The target is a DUF721 domain-containing protein from Candidatus Koribacter versatilis. Its binding site is a long, mostly helical surface, rich in nonpolar side chains and dotted with charged ones.

Target sequence: MPPPEAPAFRCYNRFFARLEPVMEHVRQTLQQILVDAVRRAPAEDVPLLAWPLACGTAVSEKTRALAFENGELVVQVPDAAWRVQLLALAKEYLRHLSEITGGRVERLRFVLPGEMETR

The starting design, a 66-residue minibinder with two helices joined by a loop: DYRRRRRKEYFKELFNEVFGDVDRVMKEIAARMPEDMSPDDRSELLRMFWDMFMEMFRPFERVLRR

Modelled complex:
């Protein structure tokens, strides 16, 4: 006797129960597509484009990469509390940025709105 | 406006290449879904993955507009 639900429903439920490893694999695959594309960008844009990939979607939506000069990527953050939090993660971000940019990004500077113009 | 034009040209090429690669990945995922998965379930899962990609891609537009 066939099950009362369609066979696809049972496979859907099993698939969803194990979805997290599949989602992580898909995310990594999609990220690699984007990393490869960023590496083909104009050289002056590569470090700025690398920031969303290095910091992740949630952080990238609240921040903005502003400039890259002399090995330093400047990123605008919303306020001082964000700056403190991101400074605590800066080593990890720099590791990702260096990996994406072939070592071009050496330092991170987090600025508040308006701070960029006087430096 | 040379920088703006160059970023637009890069974005156009990025769009064509990246979306083509993502589409290929989505087709591979669909081909590996269980044969008894309903068309509605397949579409919902693929939409979830497309939404994941679009969230990852959205920040690049902001960088390219500066």
């Amino acid at each position: 006797m066939p099950p009362p639900e369609a066979p696809a429903f049972r496979c859907y439920n099993r698939f969803f129960a194990r979805l997290e490893p599949v989602m992580e694999h898909v995310r990594q695959t999609l990220q690699q597509i984007l990393v490869d594309a960023v590496r083909r960008a104009p050289a002056e844009d590569v470090p700025l484009l690398a920031w969303p990939l290095a910091c992740g979607t949630a952080v990238s939506e609240k921040t903005r990469a502003l400039a890259f000069e002399n090995g330093e990527l400047v990123v605008q953050v919303p306020d001082a509390a964000w700056r403190v939090q991101l400074l605590a993660l800066a080593k990890e971000y720099l590791r990702h940025l260096s990996e994406i940019t072939g070592g071009r990004v050496e330092r991170l500077r987090f600025v508040l709105p308006g701070e960029m113009e006087t430096r | 406006d040379y920088r703006r034009r160059r970023r637009k040209e890069y974005f156009k090429e990025l769009f064509n290449e990246v979306f083509g690669d993502v589409d290929r990945v989505m087709k591979e995922i669909a081909a590996r879904m269980p044969e008894d998965m309903s068309p509605d379930d397949r579409s919902e899962l693929l939409r979830m993955f497309w939404d994941m990609f679009m969230e990852m891609f959205r920040p690049f537009e902001r960088v390219l507009r500066r």

Every structure and outcome here is computed, and none comes from a binding experiment. Each step makes substitutions in the parent sequence, the best binder so far, which stays unchanged unless a variant outperforms it.

## Step 1: Phe53 and Met56

Binder Phe53 and Met56 lie against target Leu30 and Leu34, with Met56 also reaching Gln31. What does p.Phe53Arg/p.Met56Tyr do?

Result: Computed binding goes down sharply. Arg53 only grazes target Leu30, and Tyr56 keeps just Leu34. A charge and a rigid ring probably suit this nonpolar patch poorly.

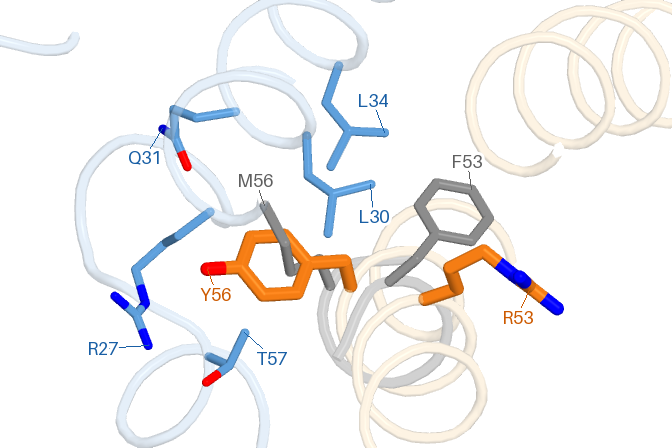
The substitutions p.Phe53Arg/p.Met56Tyr, with old side chains gray and new ones orange, beside target Leu30, Gln31 and Leu34 in blue. The close-ups each come from a single predicted structure, whose polar contacts are dashed; the discussion ignores those that don't recur across predictions.

## Step 2: Asp36 and Glu44

Neither Asp36 in the binder's loop nor Glu44 in its second helix steadily touches the target. Does p.Asp36Pro/p.Glu44Asp matter?

Result: The pair is predicted to be very harmful, and the binder cannot be placed reliably. Proline may distort the loop, while aspartate may weaken the helix.

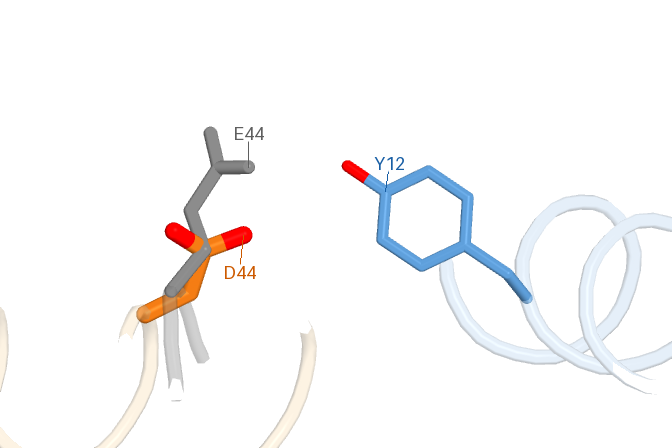
Binder p.Glu44Asp near target Tyr12, with the variant overlaid on the earlier pose.

## Step 3: Asp21 and Met56

Binder Asp21 rests on target Ile33, while Met56 spans target Leu30, Gln31 and Leu34. How does p.Asp21Arg/p.Met56Arg fare?

Result: It underperforms in silico. Arg21 keeps target Ile33 and forms a salt bridge with target Asp36, but Arg56 retains only Leu34. Lost nonpolar packing may outweigh the new charge pairing.

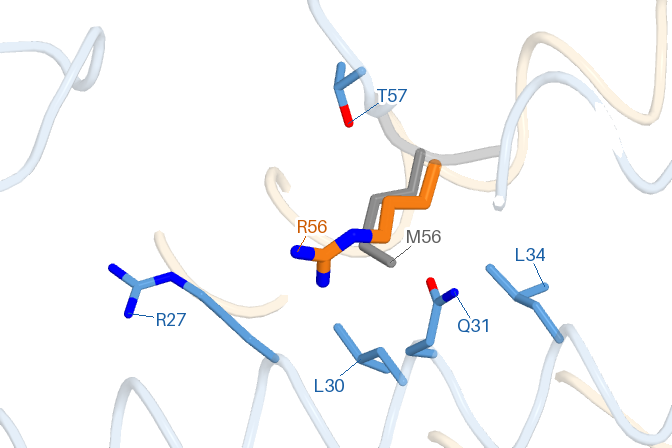
Binder p.Met56Arg beside target Leu30, Gln31 and Leu34.

## Step 4: Met37 and Met48

Binder Met37 meets target Phe15, and Met48 meets target Met23. What follows from p.Met37Ile/p.Met48Leu?

Result: Computed binding goes down. Ile37 still touches target Phe15, but Leu48 has no lasting partner, perhaps because leucine lacks methionine's reach.

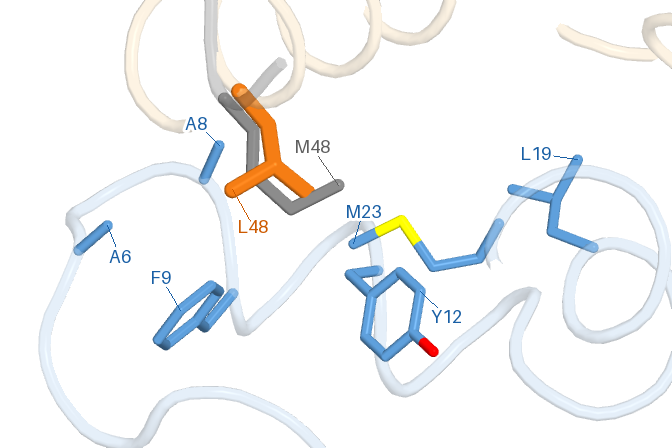
Binder p.Met48Leu with target Tyr12, Leu19 and Met23.

## Step 5: Glu17 and Ser38

Binder Glu17 forms a salt bridge with target Arg40, while Ser38 in the loop has no steady partner. What comes of p.Glu17Asp/p.Ser38Ile?

Result: The change is predicted to destabilize the complex greatly, leaving no dependable pose. The shorter aspartate may miss target Arg40, and isoleucine may disturb the turn into the second helix.

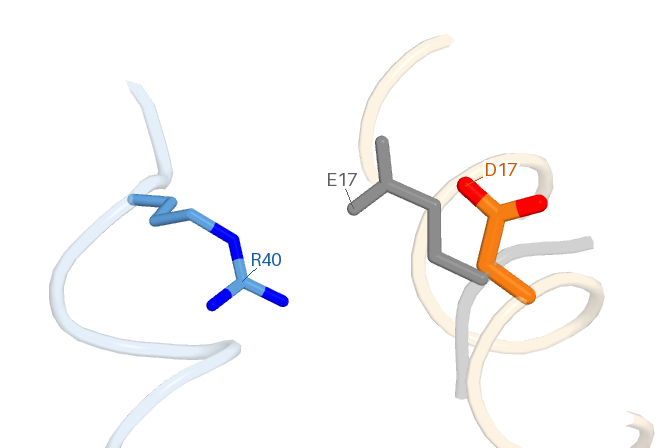
Binder p.Glu17Asp near target Arg40.

## Step 6: Leu14 and Phe53

Binder Leu14 covers target Ala37, and Phe53 covers target Leu30 and Leu34. How does the all-nonpolar exchange p.Leu14Ile/p.Phe53Leu compare?

Result: It underperforms badly in silico, and its binding mode is uncertain. Side-chain shape probably matters as well as hydrophobicity.

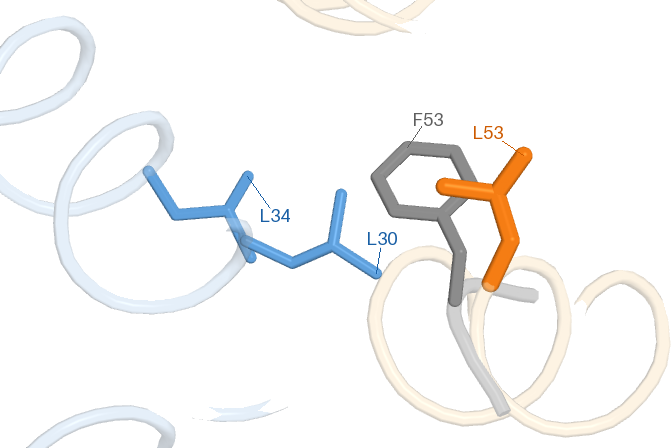
Binder p.Phe53Leu beside target Leu30 and Leu34.

## Step 7: Arg7 and Asp36

Binder Arg7 pairs with the opposite charge of target Asp45, while binder Asp36 makes no regular contact. What happens with p.Arg7Ser/p.Asp36Pro?

Result: Computed binding goes far down, with no trustworthy placement. Serine cannot form the salt bridge, and the loop proline is again a suspect, though neither is tested alone.

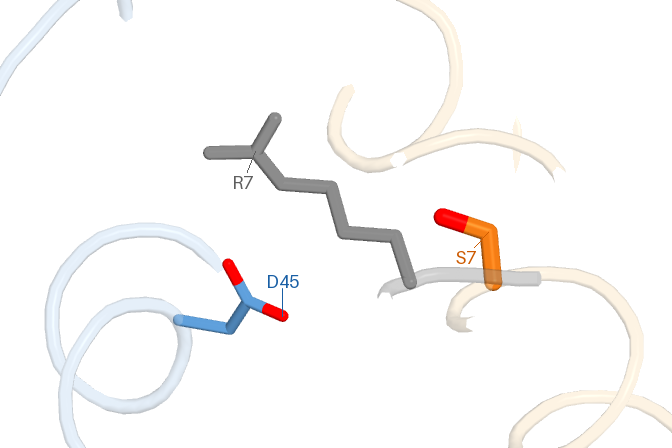
Binder p.Arg7Ser near target Asp45.

## Step 8: Asp21 and Met48

Binder Asp21 touches target Ile33, and Met48 touches target Met23. What is the effect of p.Asp21Glu/p.Met48Glu?

Result: The pair is predicted to be harmful. Glu21 stays on target Ile33, but Glu48 leaves Met23 and merely brushes Phe16. As with leucine at 48, losing methionine's packing is a plausible cost.

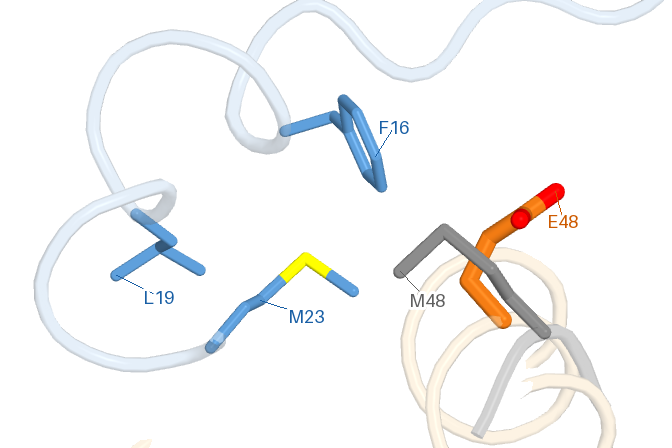
Binder p.Met48Glu with target Phe16, Leu19 and Met23.

## Step 9: Phe11 and Phe60

Binder Phe11 has no steady contact, whereas Phe60 sits among target Leu34, Val38, Leu49 and Leu53. How does p.Phe11Leu/p.Phe60Leu fare?

Result: It outperforms in silico and becomes the parent sequence. Leu11 reaches target Ala41 and Pro42, while Leu60 keeps the ring's partners and adds Pro52. The smaller side chains may settle in more easily, though either could be responsible.

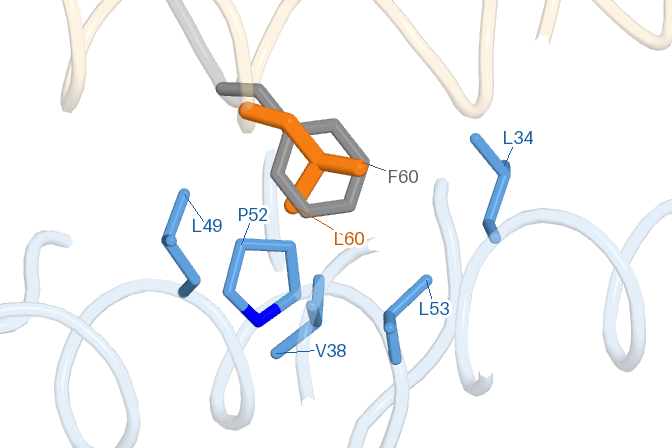
Binder p.Phe60Leu among target Leu34, Val38, Leu49, Pro52 and Leu53.

## Step 10: Asp21 and Pro59

Binder Asp21 lies on target Ile33, and Pro59 on target Pro52 and Ser60. What does p.Asp21Ala/p.Pro59Lys do?

Result: Computed binding goes down steeply. Ala21 keeps target Ile33, and Lys59 leaves Pro52 for a salt bridge with Glu61. The pose shifts, and binder Met52 and Met56 lose target Leu30, suggesting that proline helps position the second helix.

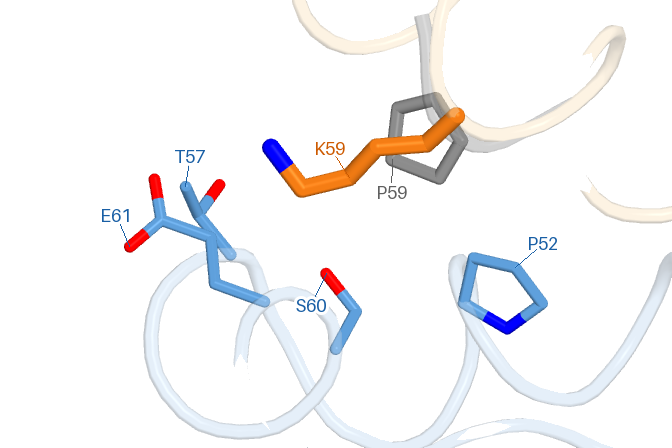
Binder p.Pro59Lys near target Pro52, Ser60 and Glu61.

## Step 11: Tyr10 and Val18

Binder Tyr10 hydrogen-bonds to the backbone of target Arg40 and leans on Ala41 and Pro42, while binder Val18 touches target Ile33. What follows from p.Tyr10Phe/p.Val18Thr?

Result: The pair is predicted to stabilize the complex and joins the parent sequence. Phe10 gives up the hydrogen bond but lies against target Arg40, Ala41 and Pro42, and Thr18 touches Ile33 and Leu34. Binder Arg6 also engages target Pro42 and Glu44, so the first helix may sit more snugly.

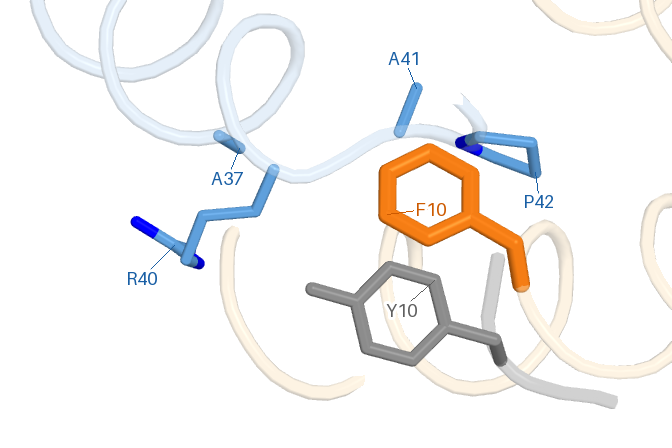
Binder p.Tyr10Phe beside target Arg40, Ala41 and Pro42.

## Step 12: Met26 and Arg66

Binder Met26 grazes target Leu30. Binder Arg66 rests on target Arg64, despite their like charges, and hydrogen-bonds to the backbone of Ala65. How does p.Met26Phe/p.Arg66Asp compare?

Result: It underperforms in silico. Phe26 meets target Val26 and Leu30, but Asp66 scarcely reaches Arg64 and loses the hydrogen bond. Reach may matter more than charge here, or the new ring may displace its neighbours.

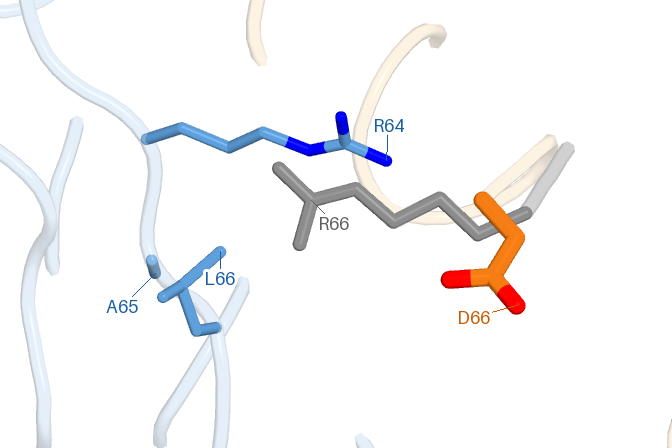
Binder p.Arg66Asp with target Arg64, Ala65 and Leu66.

## Step 13: Arg6 and Met56

Binder Arg6 touches target Pro42 and forms a salt bridge with Glu44, while binder Met56 spans target Leu30, Gln31 and Leu34. What comes of p.Arg6Trp/p.Met56Tyr?

Result: The change is predicted to be very harmful. Trp6 lies on target Ala41 and Pro42 without the salt bridge. Tyr56 keeps methionine's partners, adding target Thr57 and a hydrogen bond to Gln31. The lost charge pair or tyrosine's bulk may outweigh those gains.

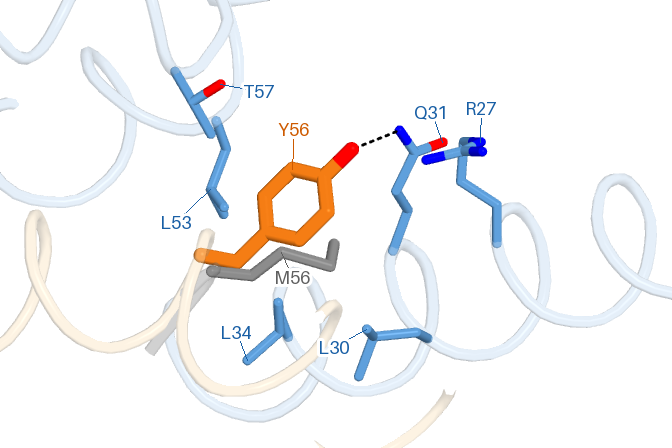
Binder p.Met56Tyr among target Leu30, Gln31, Leu34 and Thr57.

## Step 14: Arg3 and Met56

Binder Arg3 only brushes target Glu44, and Met56 still lies on target Leu30, Gln31 and Leu34. What about p.Arg3Met/p.Met56Tyr?

Result: Computed binding goes down by a wide margin. Met3 meets target Glu44, and Tyr56 again gains Thr57 and the hydrogen bond to Gln31. However, binder Leu14, Val22 and Phe49 lose target Ala37, Leu30 and Met23, respectively. The ring may make its local contacts at the expense of the overall fit.

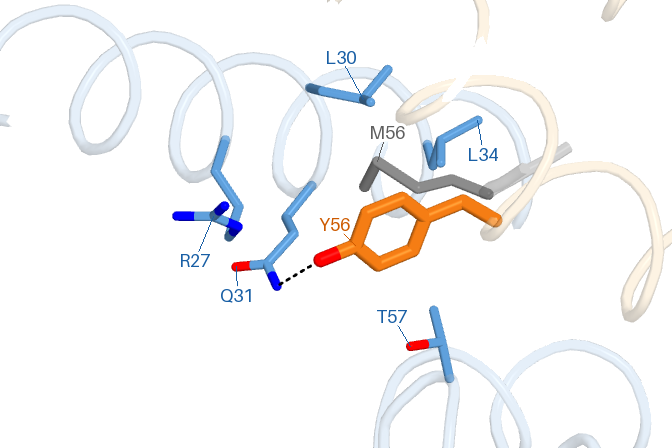
Binder p.Met56Tyr with target Arg27, Leu30, Gln31, Leu34 and Thr57.

## Step 15: Val22 and Pro59

Binder Val22 contacts target Leu30, and Pro59 contacts target Pro52. What is the effect of p.Val22Ala/p.Pro59Leu?

Result: The pair is predicted to destabilize the complex severely. Ala22 only skims target Ile33, and Leu59 moves to Thr57 and Ser60. Alanine may leave a gap, and replacing proline may again alter how the helix sits.

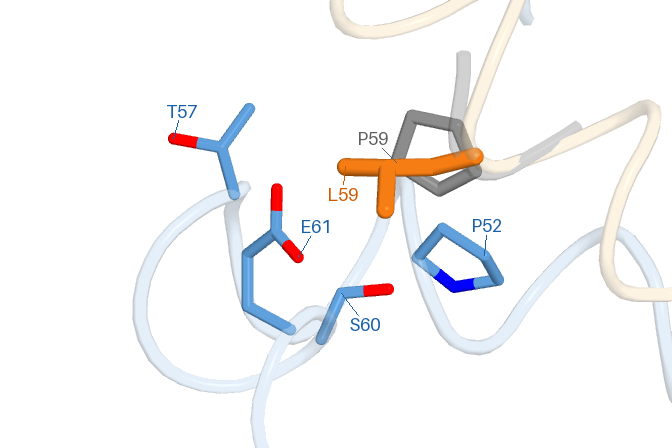
Binder p.Pro59Leu near target Pro52, Thr57 and Ser60.

## Step 16: Pro34 and Asp36

In the binder's loop, Pro34 rests on target Phe15 and Asp36 has no steady partner. How does p.Pro34Phe/p.Asp36Glu fare?

Result: Computed binding goes down. Phe34 spreads over target Phe15, Arg18 and Val22, and Glu36 forms a salt bridge with Arg18. Yet binder Thr18, Asp21 and Val25 lose contacts, so the altered loop may tug on the first helix.

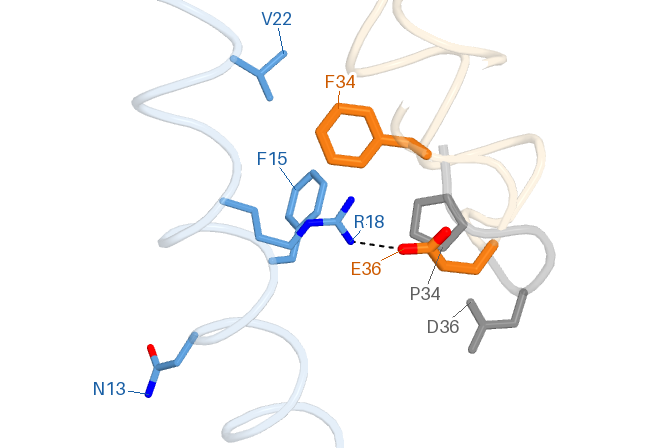
Binder p.Pro34Phe/p.Asp36Glu beside target Phe15, Arg18 and Val22.

## Step 17: Pro34 and Arg58

Binder Pro34 touches target Phe15, while Arg58 now has no regular contact. What happens with p.Pro34Phe/p.Arg58Ala?

Result: The variant underperforms in silico. Phe34 again covers target Phe15, Arg18 and Val22, and Ala58 stays unengaged. Binder Thr18 and Asp21 lose their hold on target Ile33, further suggesting that a ring at 34 unsettles the first helix.

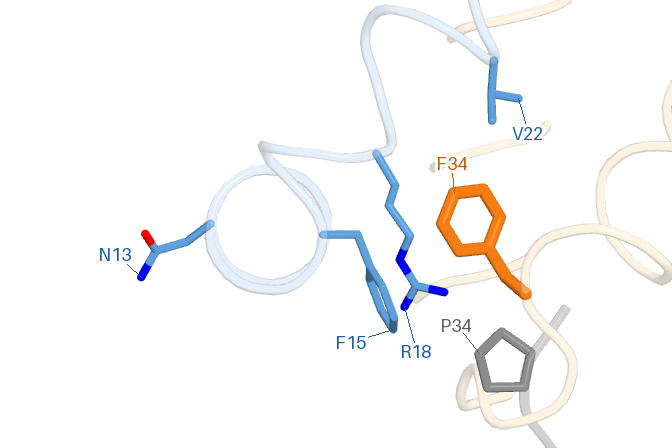
Binder p.Pro34Phe with target Phe15, Arg18 and Val22.

## What the target wants

The best design carries p.Tyr10Phe/p.Phe11Leu/p.Val18Thr/p.Phe60Leu and far outperforms the starting design in silico.

Final sequence: DYRRRRRKEFLKELFNETFGDVDRVMKEIAARMPEDMSPDDRSELLRMFWDMFMEMFRPLERVLRR

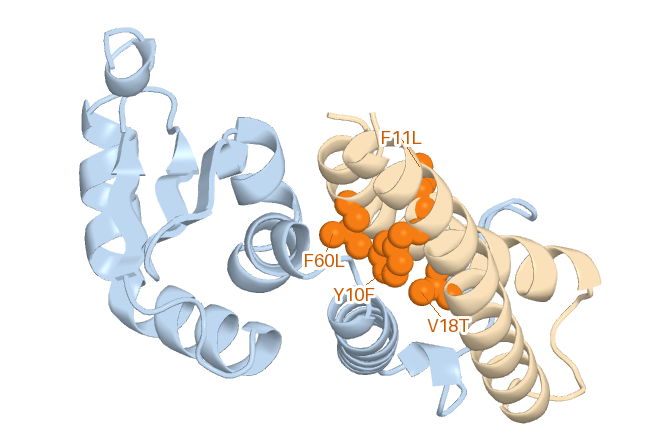
The final complex, with the target pale blue, the binder pale orange and side chains that differ from the start as orange spheres.

The predictions favor a continuous, closely fitted nonpolar face. At its centre, binder Met48, Met52 and Met56 supply flexible side chains, and Phe49 and Phe53 supply rings, against the target helix from Met23 to Leu34. Binder Pro59 and a medium-sized Leu60 suit the patch around target Pro52. On the first helix, the favored design has a nonpolar ring at 10, leucines at 11 and 14, and compact threonine and valine at 18 and 22, although Leu11 is not among the steady contacts of the final model.

At the edges, the predictions favor long charged side chains: binder Arg6, Arg7 and Glu17 pair with target Glu44, Asp45 and Arg40, and binder Arg66 reaches the target backbone.

They disfavor variants with charges at binder positions 48, 53 or 56, rings at 34 or 56, proline at 36, or a replacement for Pro59. Because the substitutions come in pairs, each of these assignments is an inference. Repeatedly, a new salt bridge or hydrogen bond fails to raise computed binding when packing is lost elsewhere.